User: What is the target, and where is the site?

Expert: It is a bacterial DNA-binding response regulator, or possibly one domain of it. The site spans several helices and neighbouring loops, mixing hydrophobic and charged side chains.

User: Here is the target sequence: MPPIRHIAERNQDENHPPRRILVADDDPSIATLIQLTLNGPRYEVVAASNGLEALTLFAEQSFDMVVLDVMMPYVDGFDACQRIRDQSDIPIVILTSRDGTDDVVHGFELGADDYITKPFRTAELLARVEAILRRVEGYKSRLAPPVVRVGPIEIDAPRHRVTVRGQEVNLTPMEFELLYFLAANAGQVFDREALFREVWGYDYVGETNLVDVCVRRLREKIEETPSRPRLIVTIRGVGYKLSEG

And the starting design, a 71-residue minibinder: SDDDYIPEEFQPIFDFFTEEEKKTILKGERMRRSAQAKGESLNDSPEYLEGKKMILDAVKDRFDEMIKKAQ

This is the structural model for those sequences.
């Protein structure tokens, strides 16, 4: 694990390469806007103009994050997301239209970490990219102990390491954040609105239960029998908790 | 035919595929575009879903090989 946030920023000042972001959108205006917004000392954007090119670049190069438009030639953003998730847990953000409520749910089901609705403001794009990459880097300052243990679960937040029953588990950024939040508050029940706000950092405006999707994906990775969960427990009519044991 | 046109900026990516794979990818793309033009819900369109499957099946082995080499 890299050290605290201040040291990581100092490493950036000491000629560390920028974080590489793969952006796939067949609209050259959107691709250019994202490049103008993000390219600089902290980030390098590599653009793909279709999903087939996105997968090719992903396979050939290393990236710290992927931003995927939904509708692209040859391979759409959902299929690209699935293929990338088969191989990697790096951050994935979906770009969607305002009409794309079902697209947001589907992207989350495939393992996307967040979404941005087009048209978007450049400040919103930058803020979302910065927030999710900070979480992946594990630089959050913590007053609580760095290792959290709840039943068979052990979370080393500075190292972004999770083991369950002694076995290391690979979680996407938002799966990690959700599990960590529940584990740090083990035994407490949180409703879906509170979980989204605490884990994603903003209030979700919509009728979709995106937290339910993330919980399902987590259960598939950490429960012995995901259909009969014993760790992440549903409290009917209220929300979710992580069982203390 | 004119329906098999690959824009110049996409041509290098198609160099990874055999001529039969290219034809399959292009046919799948035409099916996806046809479904989009009809304005139906794409997740429920058999033509769209079939086009997606044709493309993904045609590229599967090449993508898996590229991933293995990069690792």
């Amino acid at each position: 694990m890299p050290p605290i946030r201040h040291i990581a920023e100092r490493n950036q000042d000491e000629n560390h390469p920028p974080r590489r972001i793969l952006v796939a959108d067949d609209d050259p205006s959107i691709a250019t806007l994202i490049q103008l917004t993000l390219n600089g000392p902290r980030y390098e954007v590599v653009a793909a103009s279709n999903g087939l090119e996105a997968l090719t670049l992903f396979a050939e190069q290393s990236f710290d994050m992927v931003v995927l438009d939904v509708m692209m030639p040859y391979v759409d953003g959902f299929d690209a997301c699935q293929r990338i998730r088969d191989q990697s847990d790096i951050p994935i953000v979906i770009l969607t239209s305002r009409d794309g409520t079902d697209d947001v749910v589907h992207g989350f089901e495939l393992g996307a970490d967040d979404y941005i609705t087009k048209p978007f403001r450049t400040a919103e794009l930058l803020a979302r990219v910065e927030a999710i990459l900070r979480r992946v880097e594990g630089y959050k300052s913590r007053l609580a102990p760095p290792v959290v243990r709840v039943g068979p679960i052990e979370i080393d937040a500075p190292r972004h390491r999770v083991t369950v029953r002694g076995q290391e588990v690979n979680l996407t950024p938002m799966e990690f954040e959700l599990l960590y939040f529940l584990a740090a508050n083990a035994g407490q029940v949180f409703d879906r609105e509170a979980l989204f706000r605490e884990v994603w950092g903003y209030d979700y405006v919509g009728e979709t239960n995106l937290v339910d999707v993330c919980v399902r994906r987590l259960r598939e990775k950490i429960e012995e029998t995901p259909s009969r969960p014993r760790l992440i427990v549903t409290i009917r009519g209220v929300g979710y908790k992580l069982s203390e044991g | 035919s004119d329906d098999d046109y690959i824009p110049e900026e996409f041509q290098p990516i198609f160099d990874f595929f055999t001529e039969e794979e290219k034809k399959t990818i292009l046919k799948g793309e035409r099916m996806r575009r046809s479904a989009q033009a009809k304005g139906e819900s794409l997740n429920d369109s058999p033509e769209y879903l079939e086009g997606k499957k044709m493309i993904l099946d045609a590229v599967k082995d090449r993508f898996d090989e590229m991933i293995k080499k990069a690792q």

How are substitutions judged?

Expert: Nothing is measured in a lab; every structure and effect is a computed prediction. Each candidate is compared with the parent sequence, the best design so far. The starting design has no reliable placement on the target.

User: What does L26F/E29D/L56F/F63M do?

Expert: It is predicted to impair binding. These substitutions in the binder's second and third helices leave its placement uncertain, so contacts offer no explanation.

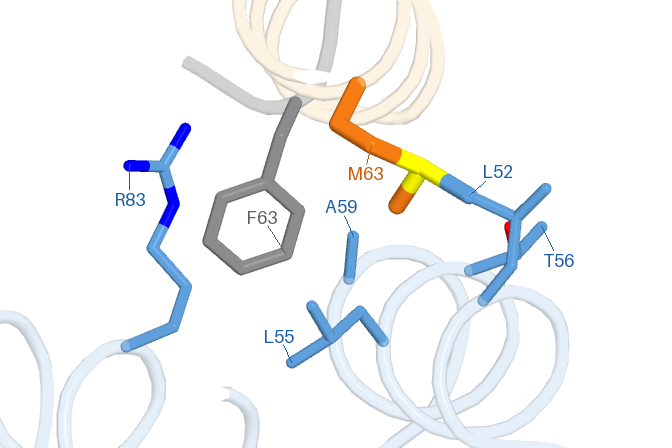
F63M near target Leu52, Leu55 and Arg83, with the old side chain gray, the new one orange and target residues blue. In every panel, a dashed line is a polar contact in that particular model; only those that persist from model to model count as bonds in the text.

User: And I67V, in the third helix?

Expert: No real change is expected. Valine is a slightly smaller hydrophobic residue, and the binder still has no settled position. The parent sequence stays.

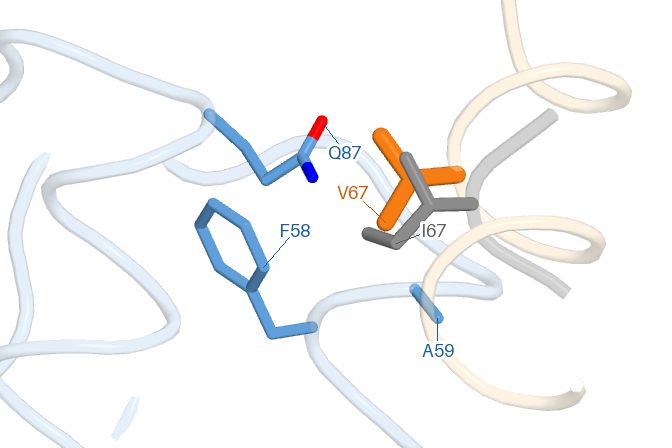
I67V beside target Phe58, Ala59 and Gln87.

User: What about R32I/K52Y/I55G/F63A?

Expert: That is expected to hurt. It removes two positive charges and two large hydrophobic groups, but without a dependable pose the cause is unclear.

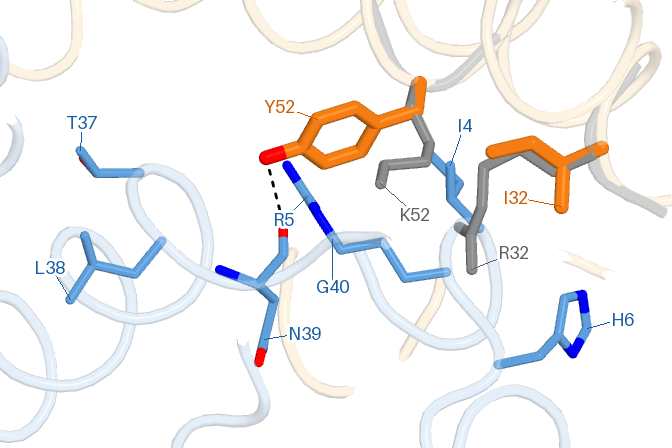
K52Y and R32I near target Arg5, His6 and Leu38, with the old binder laid onto the new pose.

User: And I67E?

Expert: This is predicted to improve binding, and it becomes the parent sequence. A defined pose appears, with binder Glu67 forming a salt bridge to target Arg83 and resting against Ala59 and Gln87. Opposite charges may help settle the helix in a way isoleucine and valine cannot.

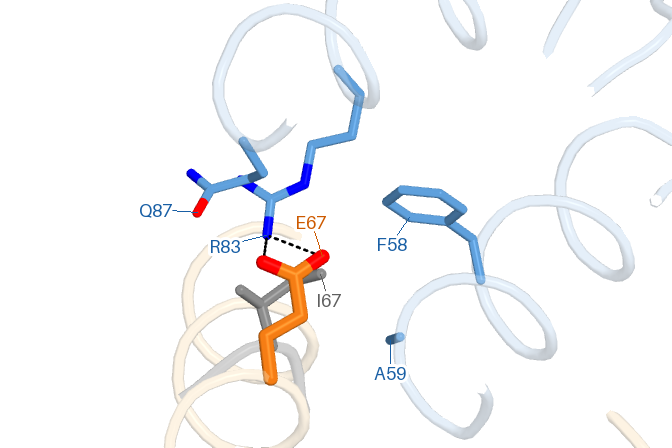
I67E with target Ala59, Arg83 and Gln87.

User: How does E29Q fare?

Expert: It is predicted to be harmful. Binder Glu29, in the second helix, lies against target Tyr74 and hydrogen-bonds to its backbone. Glutamine is similar in size but neutral, and the pose becomes uncertain, suggesting sensitivity to the exact polar group.

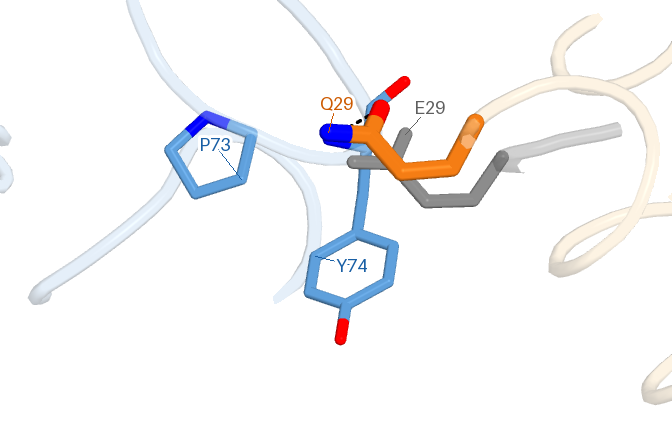
E29Q beside target Pro73 and Tyr74.

User: What about F10L/I13L/F16L/E29M?

Expert: The set is expected to hurt. In the binder's first helix, Phe10 contacts target Asn50 and Tyr74, Ile13 meets target Glu53, and Phe16 meets target Thr56. Leucines reshape that face, while methionine gives up Glu29's hydrogen bonding. No reliable pose remains, and any of these could be responsible.

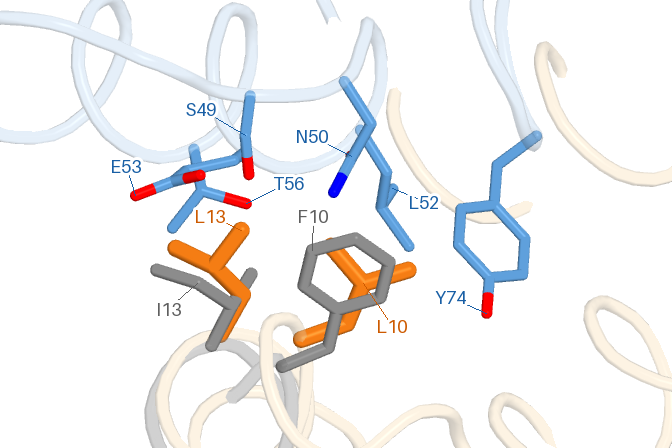
I13L and F10L near target Asn50, Glu53 and Tyr74, with the variant laid onto the earlier pose.

User: And I13L/R32I/K60I/A70G?

Expert: Binding is predicted to be impaired. Binder Arg32 hydrogen-bonds to the backbone of target Met72 and Tyr74, which isoleucine's side chain cannot do. Removing binder Lys60 should ease repulsion from target Arg83, yet the combination has no clear placement.

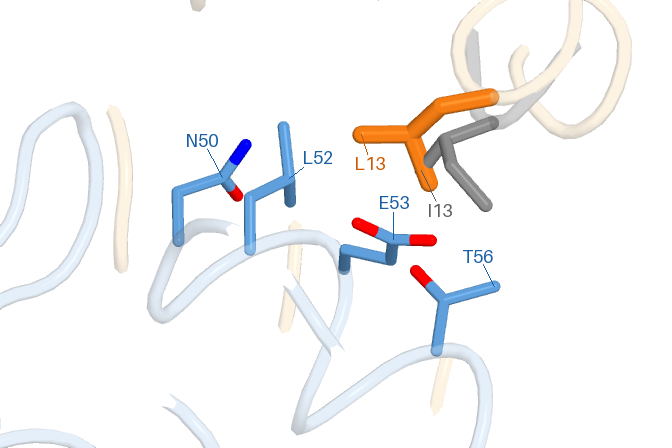
I13L with target Leu52, Glu53 and Thr56.

User: What does F10A/I25T/V59S/D64S do?

Expert: It is predicted to be harmful, and the pose is again uncertain. The binder loses its Phe10 ring and the Asp64 charge that pairs with target Arg83. Binder Ile25 and Val59, both by target Leu52, turn polar, probably a poor match for a leucine.

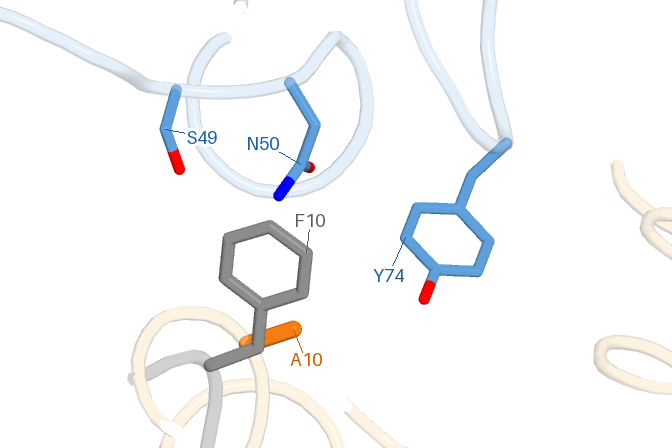
F10A near target Ser49, Asn50 and Tyr74.

User: And I25A/I55M/D64E/E67H?

Expert: This candidate is expected to hurt. It alters the binder's hydrophobic contacts with target Leu52 and Tyr74, along with both acidic partners of target Arg83. The placement becomes unreliable, and the effects cannot be separated.

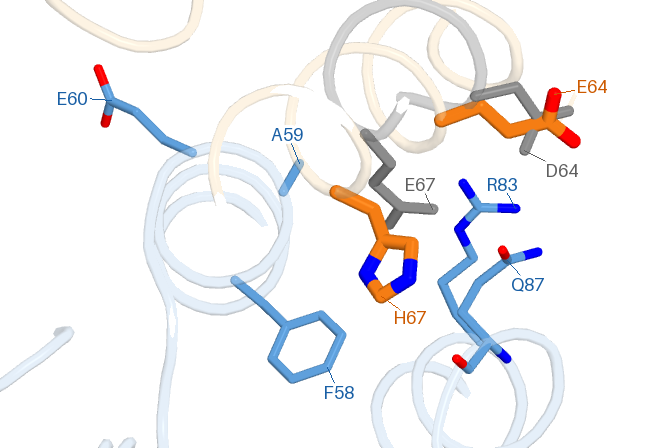
E67H and D64E near target Arg83 and Gln87, with the variant laid onto the earlier pose.

User: What about F17E alone?

Expert: It is predicted to impair binding. Binder Phe17, in a loop, rests on target Leu52. A charged glutamate probably cannot replace that hydrophobic cover, and the defined pose disappears.

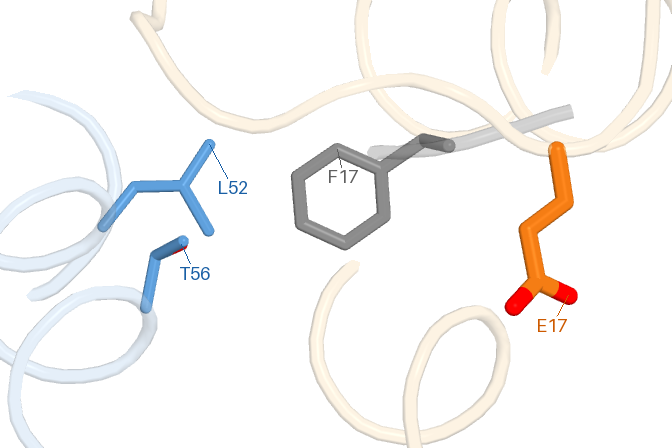
F17E near target Leu52 and Thr56, with the variant laid onto the earlier pose.

User: How does P7S/R32L/K60D/M66E fare?

Expert: It is expected to hurt badly, leaving no trustworthy pose. Leucine cannot make binder Arg32's hydrogen bonds, and replacing binder Met66, which touches target Ala59 and Glu60, puts an acid near an acid. Either may contribute.

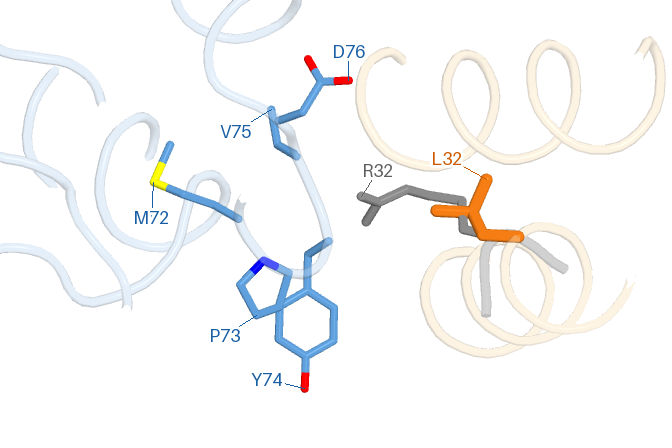
R32L near target Met72 and Tyr74, with the variant laid onto the earlier pose.

User: And F63L?

Expert: This is predicted to be helpful, so it joins I67E in the parent sequence. Binder Phe63, in the third helix, contacts target Leu52, Leu55 and Thr56; leucine contacts target Leu55 and Arg83. Binder Val59 now packs against target Leu52, and binder Ala70 against target Glu60. The smaller side chain may let the helix seat better.

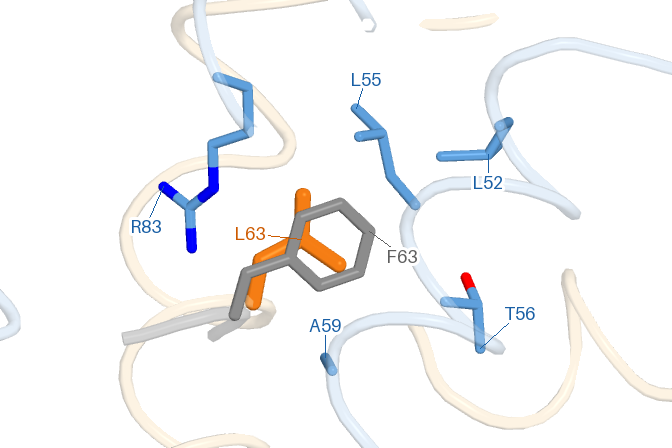
F63L among target Leu52, Leu55, Thr56 and Arg83.

User: What about I25V/L42D/Y48L/D64P?

Expert: It is predicted to impair binding severely, with the placement lost. Binder Tyr48's hydrogen bond to target Asp76 and binder Asp64's salt bridge to target Arg83 both become impossible. Proline may also distort the third helix.

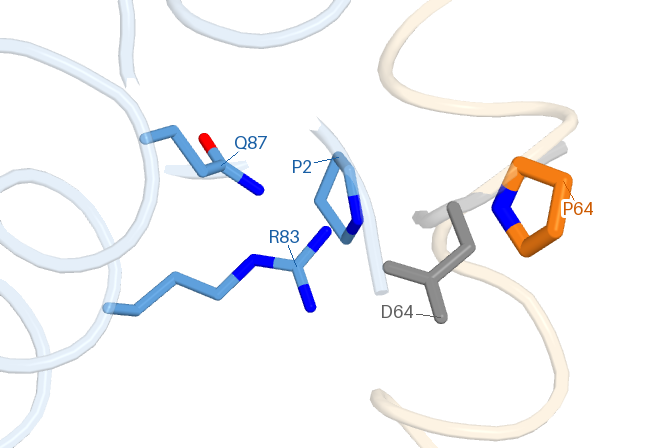
D64P near target Arg83 and Gln87, with the variant laid onto the earlier pose.

User: And E29N/L42P/N43L/R62Y?

Expert: The combination is expected to help, and all four are carried forward. Binder Asn29 keeps glutamate's contacts with target Pro73 and Tyr74, including the backbone hydrogen bond, so a charge is not essential there. In the binder's loop, Pro42 packs against target Met71, which leucine only grazes, and Leu43 reaches target Phe78, Asp102 and His106. Binder Tyr62 leans on target Leu52 and hydrogen-bonds to Thr56.

Neither Asn43 nor Arg62 has a lasting contact beforehand, so broader coverage plausibly explains the gain, though no single substitution can be credited. Meanwhile, binder Ile25 shifts from target Leu52 to Tyr74.

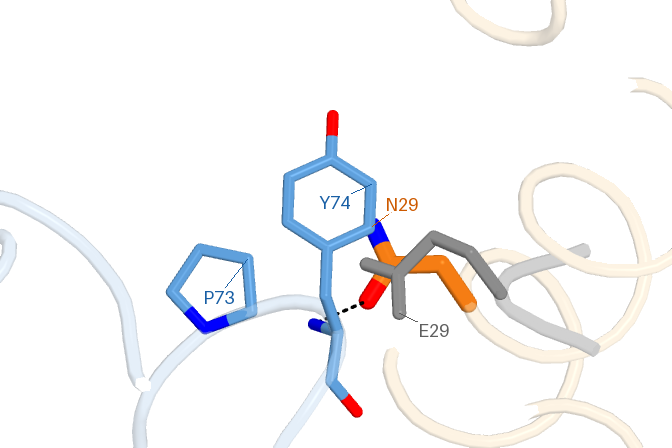
E29N beside target Pro73 and Tyr74.

User: What does E9N do?

Expert: It is predicted to improve binding greatly and enters the parent sequence. Binder Glu9, in the first helix, has no consistent target contact, and asparagine only brushes target Glu53, while binder Leu56 loses touch with target Val75. Contacts hardly explain so large a gain; removing a negative charge near target Glu53 may relieve repulsion.

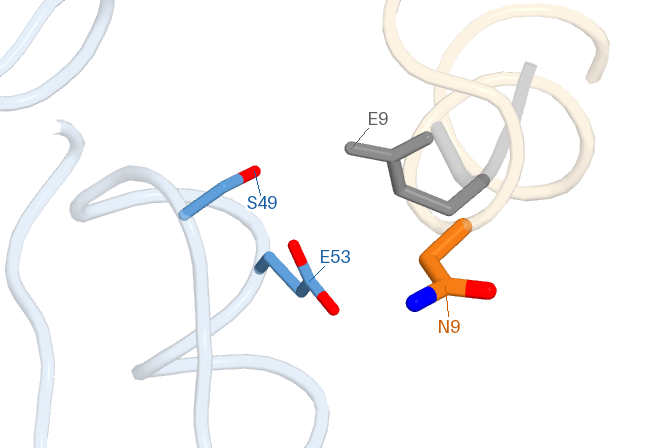
E9N near target Ser49 and Glu53.

User: And L63F?

Expert: A strongly harmful effect is predicted. Phenylalanine keeps binder Leu63's contacts with target Leu52, Leu55 and Arg83 and adds Val75. Touching more residues need not mean fitting better: the ring may be too bulky, consistent with the earlier preference for leucine.

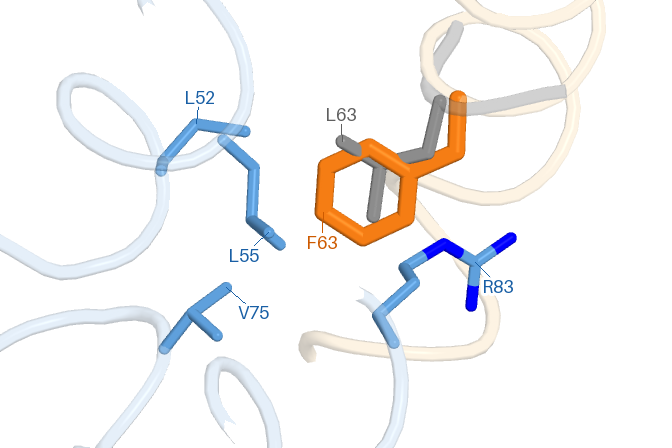
L63F among target Leu52, Leu55, Val75 and Arg83.

User: What about F17E in this parent sequence?

Expert: It is expected to hurt a great deal. Binder Phe17's packing on target Leu52 vanishes, and binder Ile13 pulls away from target Glu53 and Thr56. New contacts, including a hydrogen bond from binder Asn9 to target Glu53, apparently cannot compensate for the lost hydrophobic cover.

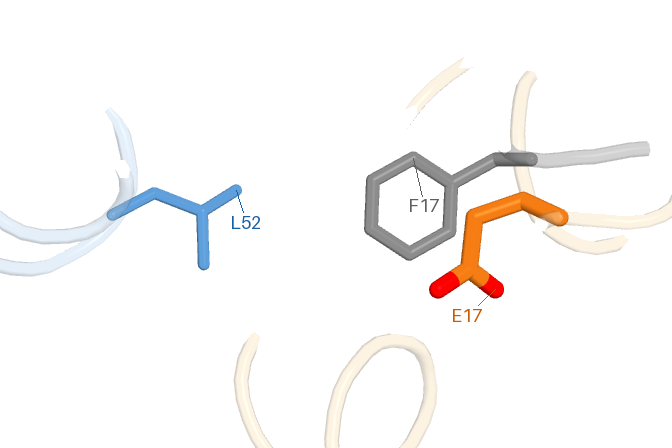
F17E beside target Leu52.

User: And E67K?

Expert: It is predicted to be harmless but no gain, so the parent sequence keeps glutamate. Lysine only skims target Gln87, and the salt bridges from binder Glu67 and Asp64 to target Arg83 both go. Perhaps the expanded interface no longer depends on that pairing.

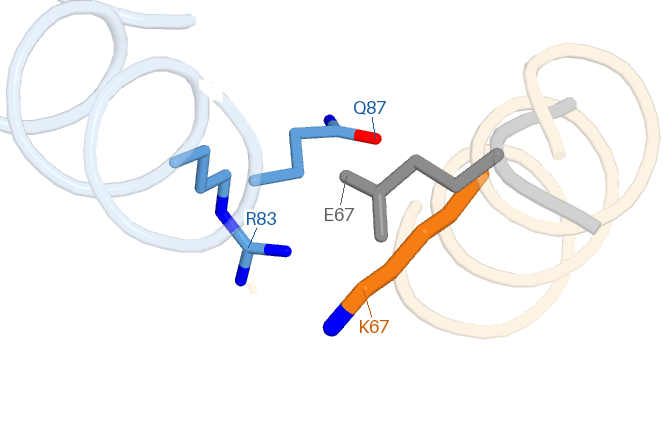
E67K with target Arg83 and Gln87.

User: Which design is best overall?

Expert: The one carrying E9N/E29N/L42P/N43L/R62Y/F63L/I67E, which has a confidently modelled interface and is predicted to bind far better than the start: SDDDYIPENFQPIFDFFTEEEKKTILKGNRMRRSAQAKGESPLDSPEYLEGKKMILDAVKDYLDEMEKKAQ

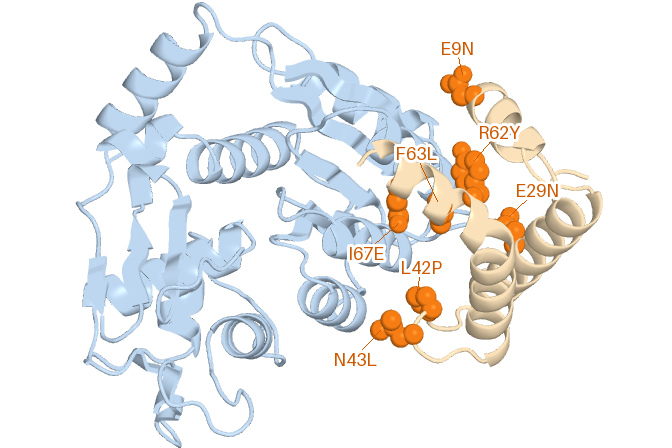
The whole final complex, with the target pale blue, the binder pale orange and side chains that differ from the start as orange spheres.

User: What does this target want from a binder?

Expert: The predictions favor hydrophobic cover around target Leu52 and Leu55, supplied by binder Phe10, Ile13, Phe17, Val59, Tyr62 and Leu63. The clearest preferences are phenylalanine over glutamate at binder position 17 and leucine over phenylalanine at 63. Near target Glu53, they favor neutral asparagine at binder position 9.

At the target's Met71 to Tyr74 loop, the favored design uses binder Asn29 and Arg32 for backbone hydrogen bonds, with Ile25, Pro42 and Ile55 for packing. Binder Leu43 extends to target Phe78, binder Tyr48 hydrogen-bonds to target Asp76, and binder Lys52 pairs with target Asp76 and Asp79. These roles rest on modelled contacts and grouped substitutions, so they are less certain. Acids at binder positions 64 and 67 complement target Arg83, although that pairing appears dispensable in the best design.

The predictions argue against glutamate at binder positions 9 and 17, an aromatic ring at 63 and, in the earlier background, glutamine at 29.